The target is a bacterial ferrous iron transporter FeoA-like domain-containing protein.

Target sequence: MMPLTSVNPGKEVTLIDIYGGRGIRSKLYSMGLIPGVRLTVLGTRGGPILIAVNDTRLALGFGMAKRIMVE

Starting antibody Fv, numbered sequentially along each chain: VH: QVQLVQSGAEVKKPGSSVKVSCKASGGNAIYDDFSWVRQAPGQGLEYLGWIFLAPDTTKYNEKFKGRVTITADKSTSTAYMELSSLRSEDTAVYYCARGLDDGSDGIPLDYWGQGTMVTVSS VL: DVVMTQSPLSLPVTLGQPASISCRSSQSVLLFEVDNNLYWFQQRPGQSPRRLIYKASNRASGVPDRFSGSGSGTDFTLKISRVEAEDVGVYYCMQSLFLPLTFGQGTKLEIK

Computed backbone of the complex, before any changes:
């Protein structure tokens, strides 16, 4: 299990857990980022991390991405 | 009410190292991160880096990479910042800061410590 | 690094009058056309900074409603509708989208 921020571009991973309180979890859940979802890291540009989930592309700020645990 | 209490002022010689502590008291701080920011006399704010306590991960400003080390002890809710190879331009007040989880961008700076003056002089 | 540029750097204001501080970023800090990753901090003389505004326009807890933030993308403004003596200090903007986090130069607000 590793933070999303440590995943190399091109890798497909499964979201396992979100570390944080109710506010951060609620925001990420509303974006479809829930335990069990598959996502692919598409790239990063010195801050935001671009991912693909459920045929949707999302950009996450590094502060949020560091709280997402994957495997 | 959560408070951040930092270690006391330090006077250091060029080339030495300093380690500043920041203890969170009150409340439950599990899932919070600690950020470190400095302010030279009469100058603005400069970001050094942060540590996220769960899991234990760090991110540094590349300007200081190789000289700054940020660590934490979850059992005491204490973060540490060590700056090595000190120069006179490192003279500054060093602040720790921590956020509450309010659904912001995940790097909140809600609570600031009182600051630790580090003076580097020969 | 994203450069945050504040204007003015010195702002003398008469008590009870409005004040306005500009912050411009060298890159857009807007994520998803909704989340402006822009903070405002206040540092009163001899004190630690405190958060005033997060995500460009949201007042932090305990911040008086005479403070307001606006703007999007690269251009942001902090306004104080009626300056009070306790508002003396230095105001900083900060972007939080790109690493490293970067602050503006600061704007020193003084009562004239």
């Amino acid at each position: 299990m590793m933070p999303l921020t440590s995943v190399n571009p091109g890798k497909e991973v499964t979201l396992i857990d979100i570390y944080g309180g109710r506010g951060i979890r609620s925001k990420l859940y509303s974006m479809g980022l829930i335990p069990g979802v598959r996502l692919t890291v598409l790239g990063t540009r010195g801050g935001p991390i671009l991912i693909a989930v459920n045929d949707t592309r999302l950009a996450l700020g590094f502060g949020m991405a560091k709280r997402i645990m994957v495997e | 009410q959560v408070q951040l209490v930092q270690s006391g002022a330090e006077v250091k010689k060029p080339g030495s190292s300093v380690k500043v502590s920041c203890k969170a008291s009150g409340g439950n701080a599990i899932y919070d991160d600690f950020s470190w920011v400095r302010q030279a006399p009469g100058q603005g704010l400069e970001y050094l880096g942060w540590i996220f306590l769960a899991p234990d991960t760090t991110k540094y400003n590349e300007k200081f990479k190789g000289r700054v080390t940020i660590t934490a002890d979850k059992s005491t809710s204490t973060a540490y910042m060590e700056l090595s190879s000190l120069r006179s331009e490192d003279t500054a007040v060093y602040y720790c800061a921590r956020g509450l989880d309010d659904g912001s961008d995940g790097i909140p700076l809600d609570y600031w410590g009182q600051g630790t003056m580090v003076t580097v002089s020969s | 690094d994203v450069v945050m540029t504040q204007s003015p750097l010195s702002l003398p204001v008469t008590l009870g009058q409005p004040a306005s501080i500009s912050c411009r970023s060298s890159q857009s800090v807007l994520l998803f056309e909704v989340d402006n990753n822009l903070y405002w901090f206040q540092q009163r003389p001899g004190q630690s900074p405190r958060r005033l505004i997060y995500k460009a326009s949201n007042r932090a807890s305990g911040v008086p409603d005479r403070f307001s933030g606006s703007g999007s993308g690269t251009d942001f403004t902090l306004k104080i509708s009626r300056v009070e003596a306790e508002d003396v200090g230095v105001y900083y903007c900060m972007q939080s989208l790109f690493l490293p986090l970067t602050f503006g130069q600061g704007t020193k607000l003084e009562i004239k």

All structures and changes in binding described here come from computation, and none has been checked by experiment.

## Candidate 1: heavy 55 and 105

With alanine in place of heavy Pro55 and asparagine in place of heavy Asp105, the antibody is predicted to bind far better than the starting design. Ala55 keeps the proline's contacts with target Tyr19 and Met69. Whereas Asp105 only grazes the target, Asn105 lies against target Gly61 and Met64 and hydrogen-bonds to the Gly61 backbone, while its own main chain bonds to target Phe62 and Gly63. Heavy Thr57 also gains contact with target Pro3. The new bonds suggest that a neutral amide suits this backbone, although neither substitution is tested alone. This candidate becomes the parent sequence.

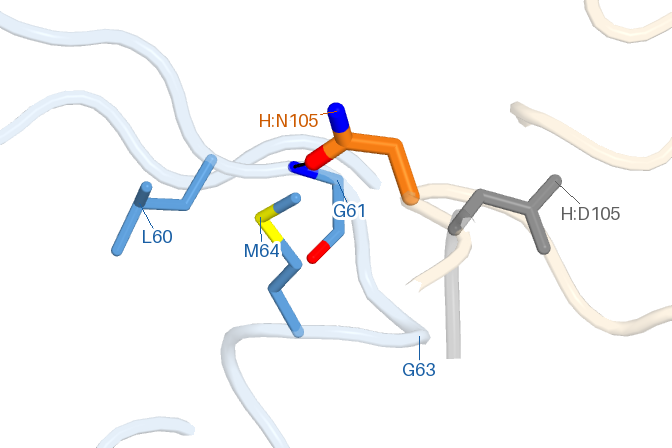
Asparagine (orange) in place of heavy Asp105 (gray), with target Leu60, Gly61, Gly63 and Met64 in blue. In every panel, a dashed line is a polar contact in that particular model; some don't hold up in repeat predictions, and the text doesn't count them.

## Candidate 2: heavy 106

Tyrosine in place of heavy Gly106 is computed to be unfavorable. The glycine lightly touches target Gly63, and the much larger ring only brushes target Ile24, Lys66 and Arg67. Heavy Asp101 gains contact with target Ile24 but loses its salt bridge to Arg67, and heavy Gly103 loses its backbone hydrogen bond to target Lys27. The added bulk seems to rearrange CDR-H3, and glycine is retained.

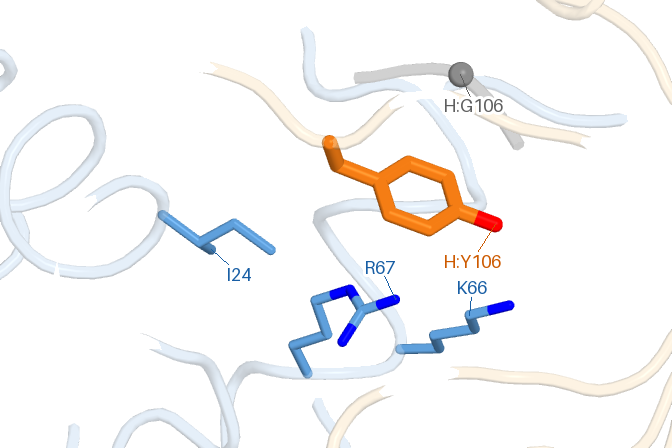
Tyrosine in place of heavy Gly106 near target Ile24, Lys66 and Arg67, with the parent overlaid on the new pose.

## Candidate 3: heavy 104

Threonine in place of heavy Ser104 is computed to be neutral. Both small hydroxyl residues skim target Gly63 and Met64, so the extra methyl group apparently finds little to engage. Heavy Asp101 loses its packing against target Arg67 without evident cost. The parent sequence is unchanged.

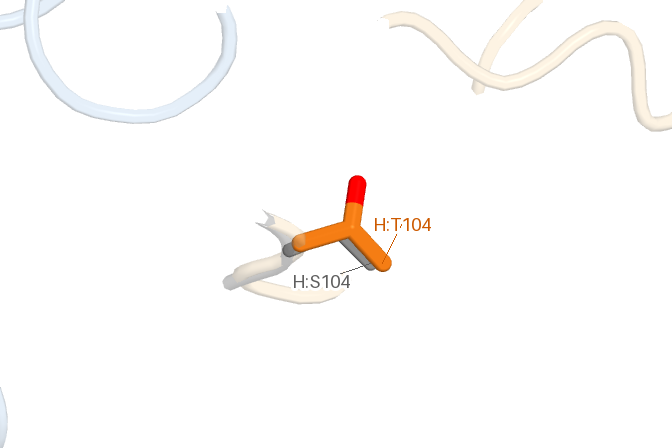
Threonine in place of heavy Ser104, with no target residue near enough to draw.

## Candidate 4: heavy 104 and 107

Together, arginine in place of heavy Ser104 and threonine in place of heavy Ile107 are predicted to destabilize the complex. Neither new residue holds a lasting contact, whereas Ile107 rests against target Phe62. Hydrogen bonds from heavy Gly103 to target Lys27 and from heavy Asn105 to target Gly61 also disappear. Losing a hydrophobic support may loosen the loop, though the arginine could contribute too. The pair is discarded.

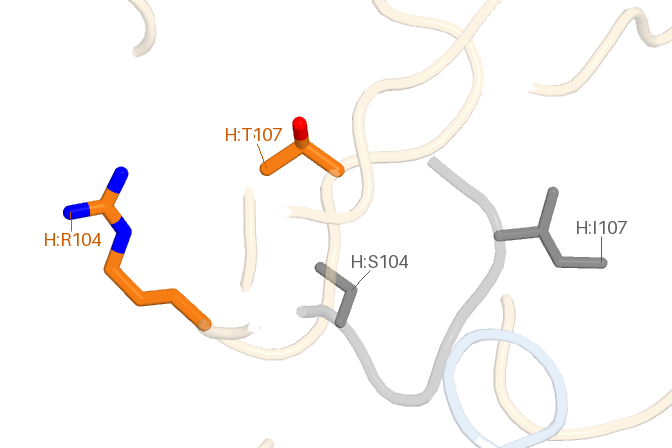
Arginine and threonine in place of heavy Ser104 and Ile107, with the parent overlaid and no target residue within drawing range.

## Candidate 5: aromatics at heavy 104 and 107

A candidate with phenylalanine in place of heavy Ser104 and tyrosine in place of heavy Ile107 is predicted to bind worse and is set aside. Neither ring settles on the target, and heavy Asn105 again releases target Gly61. Heavy Gly103 switches its hydrogen bond from target Lys27 to Ile24. Both double substitutions forfeit the isoleucine's contact with target Phe62, a plausible common cause.

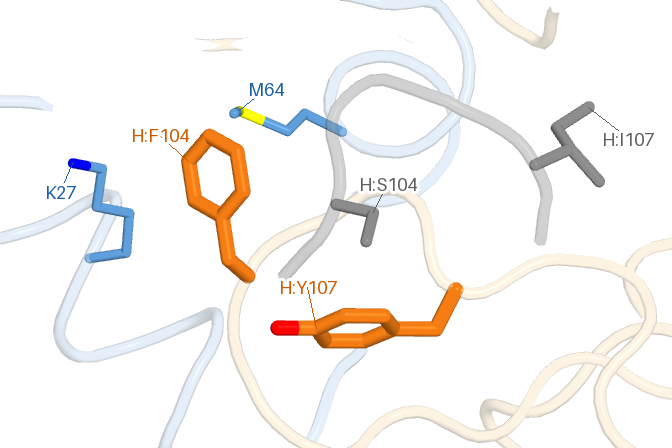
Phenylalanine and tyrosine in place of heavy Ser104 and Ile107 near target Lys27 and Met64, with the parent overlaid.

## Candidate 6: heavy 106

Tryptophan in place of heavy Gly106 is predicted to destabilize the complex. Unlike glycine, the indole makes substantial contact with target Phe62, Gly63 and Arg67, and light Asp35 gains a salt bridge to target Lys27. However, heavy Lys59, Asp101 and Gly103 lose interactions with target Phe62, Arg67 and Lys27, respectively. As with tyrosine, accommodating a ring appears to cost more than it returns, so glycine stays.

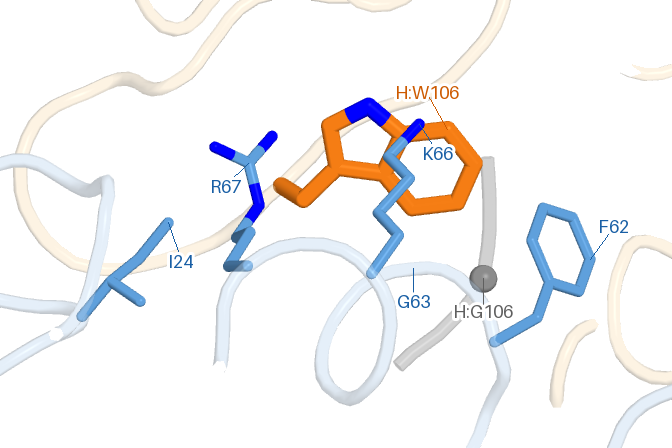
Tryptophan in place of heavy Gly106 among target Ile24, Phe62, Gly63, Lys66 and Arg67, with the parent overlaid.

## Candidate 7: heavy 55

Introducing tryptophan in place of heavy Ala55 is computed to be unfavorable. It preserves the contacts with target Tyr19 and Met69 and also reaches Arg67. Meanwhile, heavy Tyr31 loses its hold on target Gly20 and Arg67, and heavy Asp101 its hydrogen bond to target Gly21. The large side chain probably displaces neighboring loops from the target, and alanine is kept.

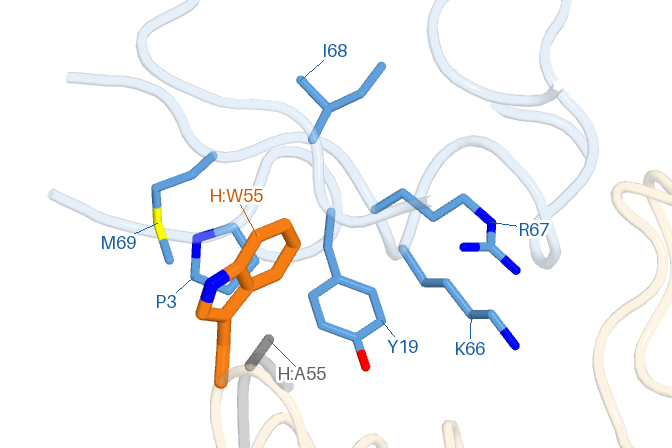
Tryptophan in place of heavy Ala55, with target residues including Tyr19, Arg67 and Met69.

## Candidate 8: heavy 50, 52 and 54

With valine in place of heavy Trp50, glutamine in place of heavy Phe52 and valine in place of heavy Ala54, the antibody is predicted to bind far worse. In the parent sequence, which is retained, these residues cover target Tyr19, Phe62, Lys66 and Arg67. The candidate cannot be placed reliably, so its contacts are unknown. Loss of aromatic surface is a reasonable but unproven explanation.

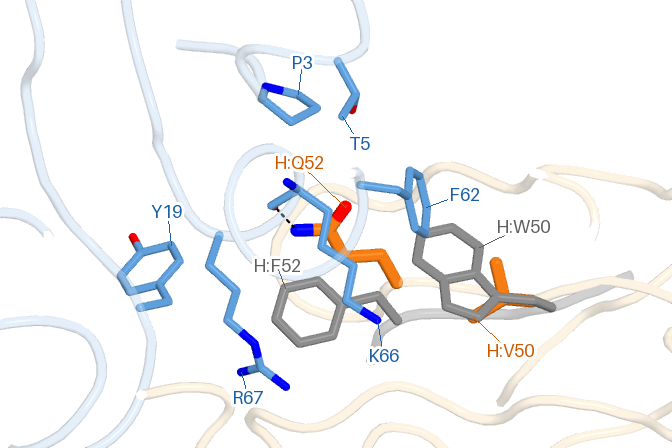
Valine and glutamine in place of heavy Trp50 and Phe52, with target residues including Tyr19, Phe62, Lys66 and Arg67.

## Candidate 9: heavy 31, 33 and 57

Serine in place of heavy Tyr31, glutamate in place of heavy Asp33 and leucine in place of heavy Thr57 are jointly predicted to destabilize the complex greatly. Ser31 lacks the tyrosine's packing against target Tyr19 and Gly20 and its backbone hydrogen bond to Arg67. Glu33 preserves the salt bridge to target Lys66, while Leu57 gives up target Pro3 for glancing contacts. The missing ring is a likely contributor, but the effects are confounded, and the set is rejected.

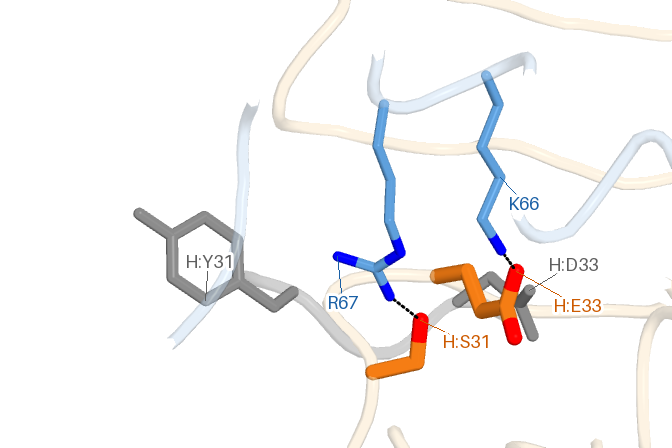
Serine and glutamate in place of heavy Tyr31 and Asp33 near target Lys66 and Arg67, with the parent overlaid.

## Candidate 10: heavy 31

On its own, isoleucine in place of heavy Tyr31 is computed to be strongly unfavorable. It maintains none of the tyrosine's contacts, and heavy Ile107 leaves target Phe62. A new salt bridge between heavy Asp32 and target Arg67 does not compensate. Hydrophobicity alone thus seems insufficient where a flat ring can lie against target Tyr19 and Gly20. Tyrosine remains.

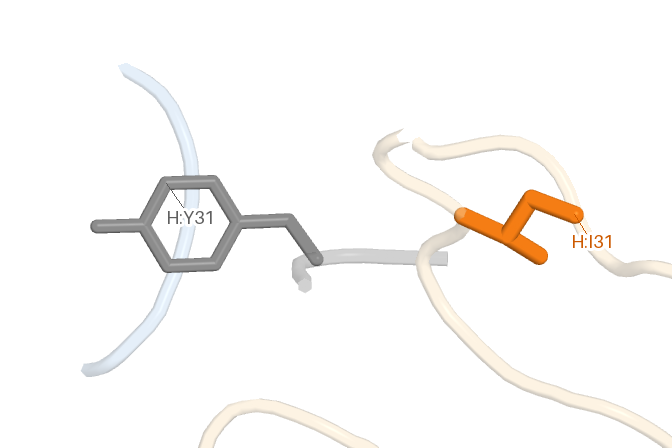
Isoleucine in place of heavy Tyr31, with the parent overlaid and no target residue close enough to show.

## Candidate 11: light 99

With isoleucine in place of light Leu99, the candidate is predicted to bind about as well as the parent sequence. Either isomer contacts target Phe62 and forms a main-chain hydrogen bond with target Gly46, an interaction that need not depend on side-chain branching. Leucine is carried forward.

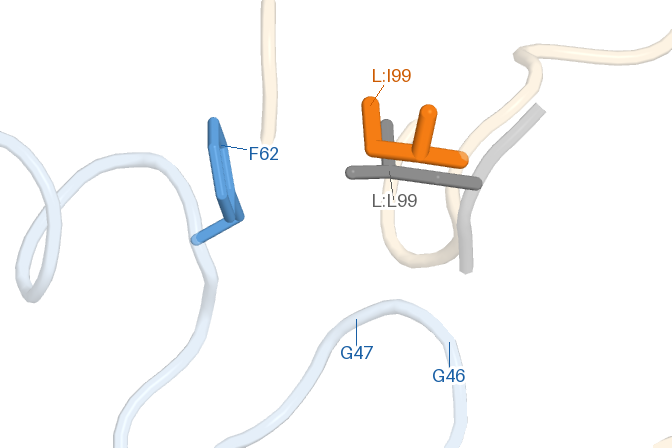
Isoleucine in place of light Leu99 beside target Gly46, Gly47 and Phe62.

## Candidate 12: heavy 31 and 52

The combination of glutamate in place of heavy Tyr31 and tyrosine in place of heavy Phe52 is computed to be unfavorable and is not kept. Tyr52 meets target Tyr19, Lys66 and Arg67 just as phenylalanine does, but Glu31 makes only marginal contact with target Gly21 and Arg67. The penalty therefore more probably arises at heavy position 31.

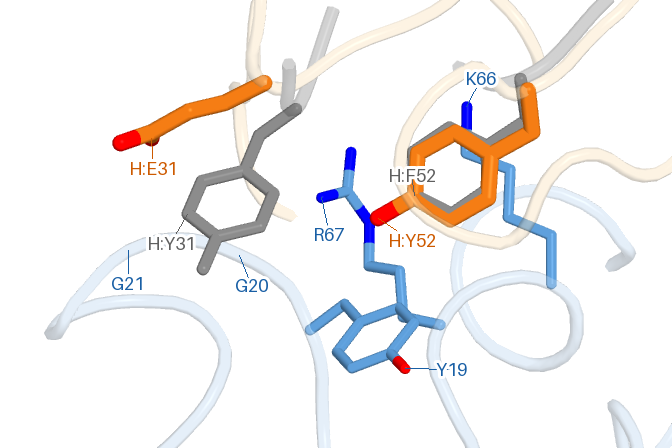
Glutamate and tyrosine in place of heavy Tyr31 and Phe52, with target Tyr19, Gly20, Gly21, Lys66 and Arg67.

## Candidate 13: heavy 57

Leucine in place of heavy Thr57 is predicted to stabilize the complex. It retains contact with target Pro3 and extends to Phe62, although heavy Ala55 loses target Met69. A longer, nonpolar side chain plausibly suits these two hydrophobic rings better than threonine does. The same substitution appears in candidate 9, showing that a poorly performing combination can conceal a useful member. This candidate becomes the parent sequence.

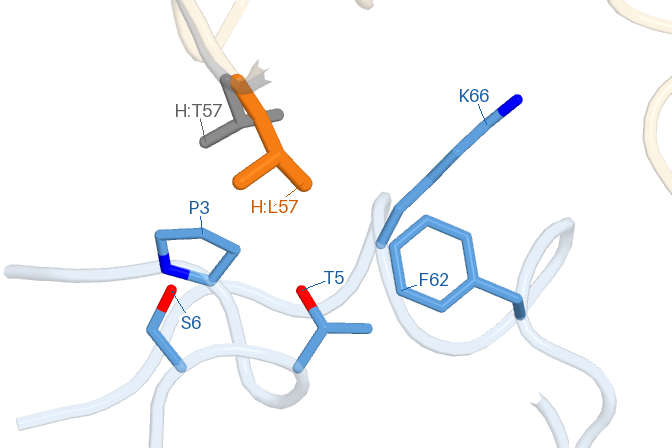
Leucine in place of heavy Thr57 near target Pro3, Thr5, Ser6, Phe62 and Lys66.

## Candidate 14: heavy 105 and 110, light 32

Carrying aspartate in place of heavy Asn105, alanine in place of heavy Asp110 and leucine in place of light Phe32, this candidate is predicted to bind far worse. Asp105 bonds to the backbone of target Gly63 and Met64, but no longer to Gly61 or Phe62, and heavy Asp101 loses its salt bridge to target Arg67. Heavy position 110 has no persistent contact either way, and light Leu32 still meets target Ala59. The contacts point tentatively to position 105, and the parent sequence stands.

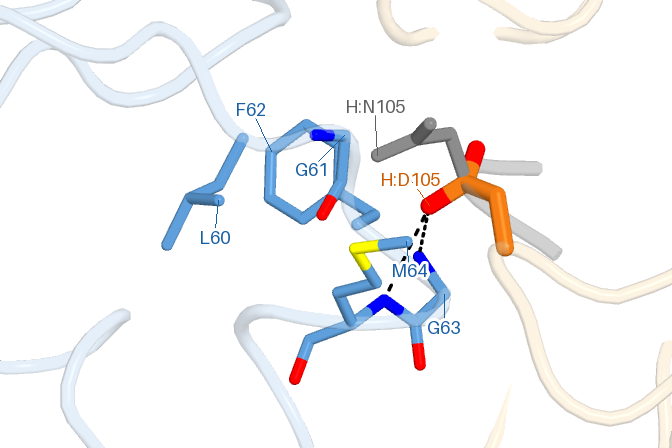
Aspartate in place of heavy Asn105 alongside target Leu60 through Met64.

## Candidate 15: heavy 104 and 105

Aspartate in place of both heavy Ser104 and heavy Asn105 is computed to be highly unfavorable. Asp104 reaches target Lys27, but Asp105 retains only faint contact with target Gly63 and Met64, and heavy Leu57 leaves target Phe62. A carboxylate cannot donate a hydrogen bond to a backbone carbonyl as an amide can, which may explain why the designs with Asp105 fare poorly. Neither substitution is adopted.

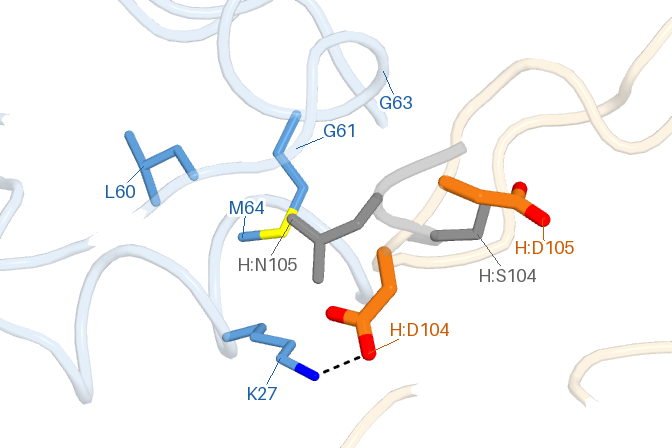
Aspartates in place of heavy Ser104 and Asn105, with target Lys27, Leu60, Gly61, Gly63 and Met64.

## Candidate 16: heavy 31, 59 and 106

Aspartate in place of heavy Tyr31, serine in place of heavy Lys59 and methionine in place of heavy Gly106 are predicted to destabilize the complex severely. They remove the ring that meets target Tyr19, shorten a side chain lying against target Phe62 and enlarge a glycine already sensitive to bulk. No trustworthy model of the complex emerges to distinguish these possible causes, and the candidate is dropped.

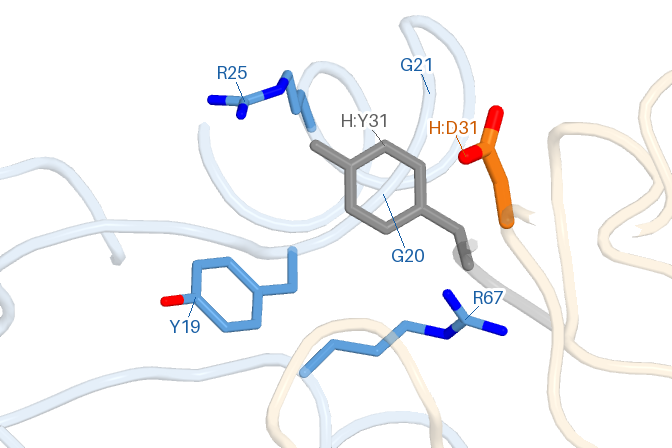
Aspartate in place of heavy Tyr31, superimposed on the parent's pose near target Tyr19, Gly20, Gly21, Arg25 and Arg67.

## Candidate 17: heavy 54 and 101

With lysine in place of heavy Ala54 and valine in place of heavy Asp101, the antibody is predicted to bind much worse. Lys54 still contacts target Tyr19. Val101 nestles against target Gly20, Ile24 and Arg67, but cannot reproduce the aspartate's hydrogen bond to Gly21 or salt bridge to Arg67. Nonpolar contact seems a poor exchange here, although the lysine may share responsibility. Both are left behind.

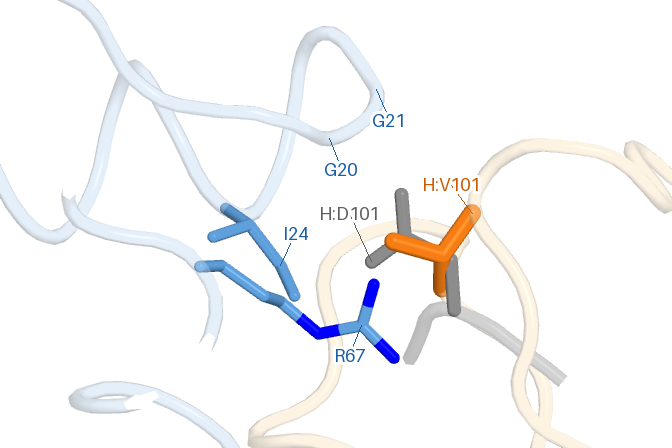
Valine in place of heavy Asp101 beside target Gly20, Gly21, Ile24 and Arg67.

## Candidate 18: heavy 29 and 53, light 32

Phenylalanine in place of heavy Ala29, proline in place of heavy Leu53 and asparagine in place of light Phe32 are together computed to be favorable, and all are kept. Light Asn32 replaces packing against target Ala59 with a hydrogen bond to its backbone, and heavy Ser104 gains a main-chain bond with target Met64. Heavy positions 29 and 53 have no stable target contact before or after, so any effect of theirs is presumably indirect. The gain cannot be assigned to one substitution.

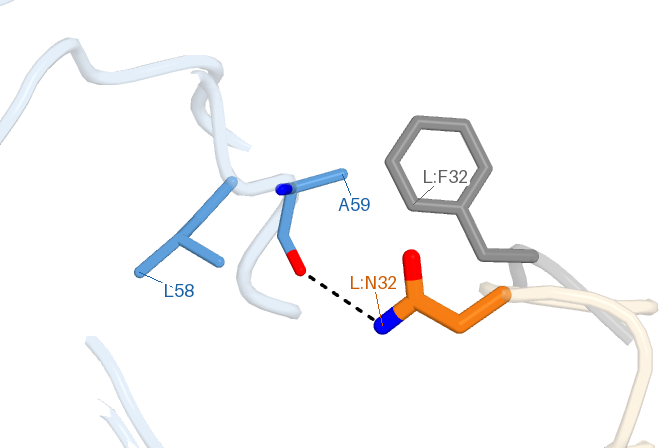
Asparagine in place of light Phe32 next to target Leu58 and Ala59.

## The final design and the target's preferences

Candidate 18 is the best design overall and is predicted to bind far better than the start. It carries heavy Phe29, Pro53, Ala55, Leu57 and Asn105, together with light Asn32, and its interface is modelled with confidence.

Final sequence: VH: QVQLVQSGAEVKKPGSSVKVSCKASGGNFIYDDFSWVRQAPGQGLEYLGWIFPAADLTKYNEKFKGRVTITADKSTSTAYMELSSLRSEDTAVYYCARGLDDGSNGIPLDYWGQGTMVTVSS VL: DVVMTQSPLSLPVTLGQPASISCRSSQSVLLNEVDNNLYWFQQRPGQSPRRLIYKASNRASGVPDRFSGSGSGTDFTLKISRVEAEDVGVYYCMQSLFLPLTFGQGTKLEIK

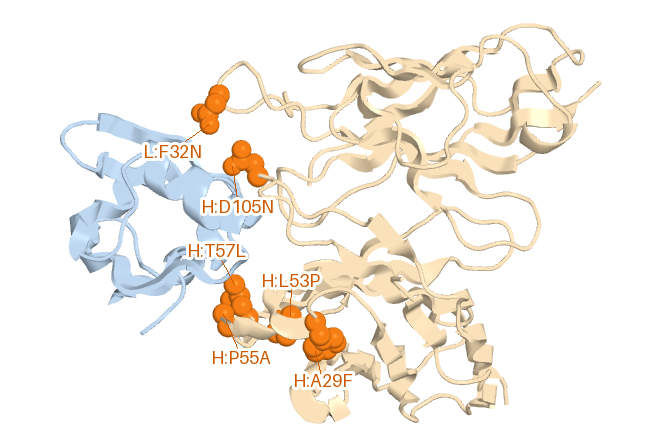
The final complex, with the target pale blue, the antibody pale orange and side chains that differ from the start as orange spheres.

The predictions favor aromatic and aliphatic cover around target Tyr19 and Phe62. The clearest evidence supports tyrosine at heavy 31 and leucine at heavy 57, while combined substitutions also argue for keeping heavy Trp50, Phe52 and Ile107. Light position 99 accepts leucine or isoleucine.

Along the target's exposed backbone, they favor hydrogen-bonding partners: asparagine at heavy 105 for target Gly61 through Gly63 and, less certainly, at light 32 for target Ala59. Aspartates at heavy 33 and 101 complement target Lys66 and Arg67.

They disfavor large rings at heavy 55 and 106, where alanine and glycine do better, as well as combinations that put aspartate at heavy 105 or remove it from heavy 101. On this target, added contact is generally not expected to improve binding when it comes at the expense of existing hydrogen bonds.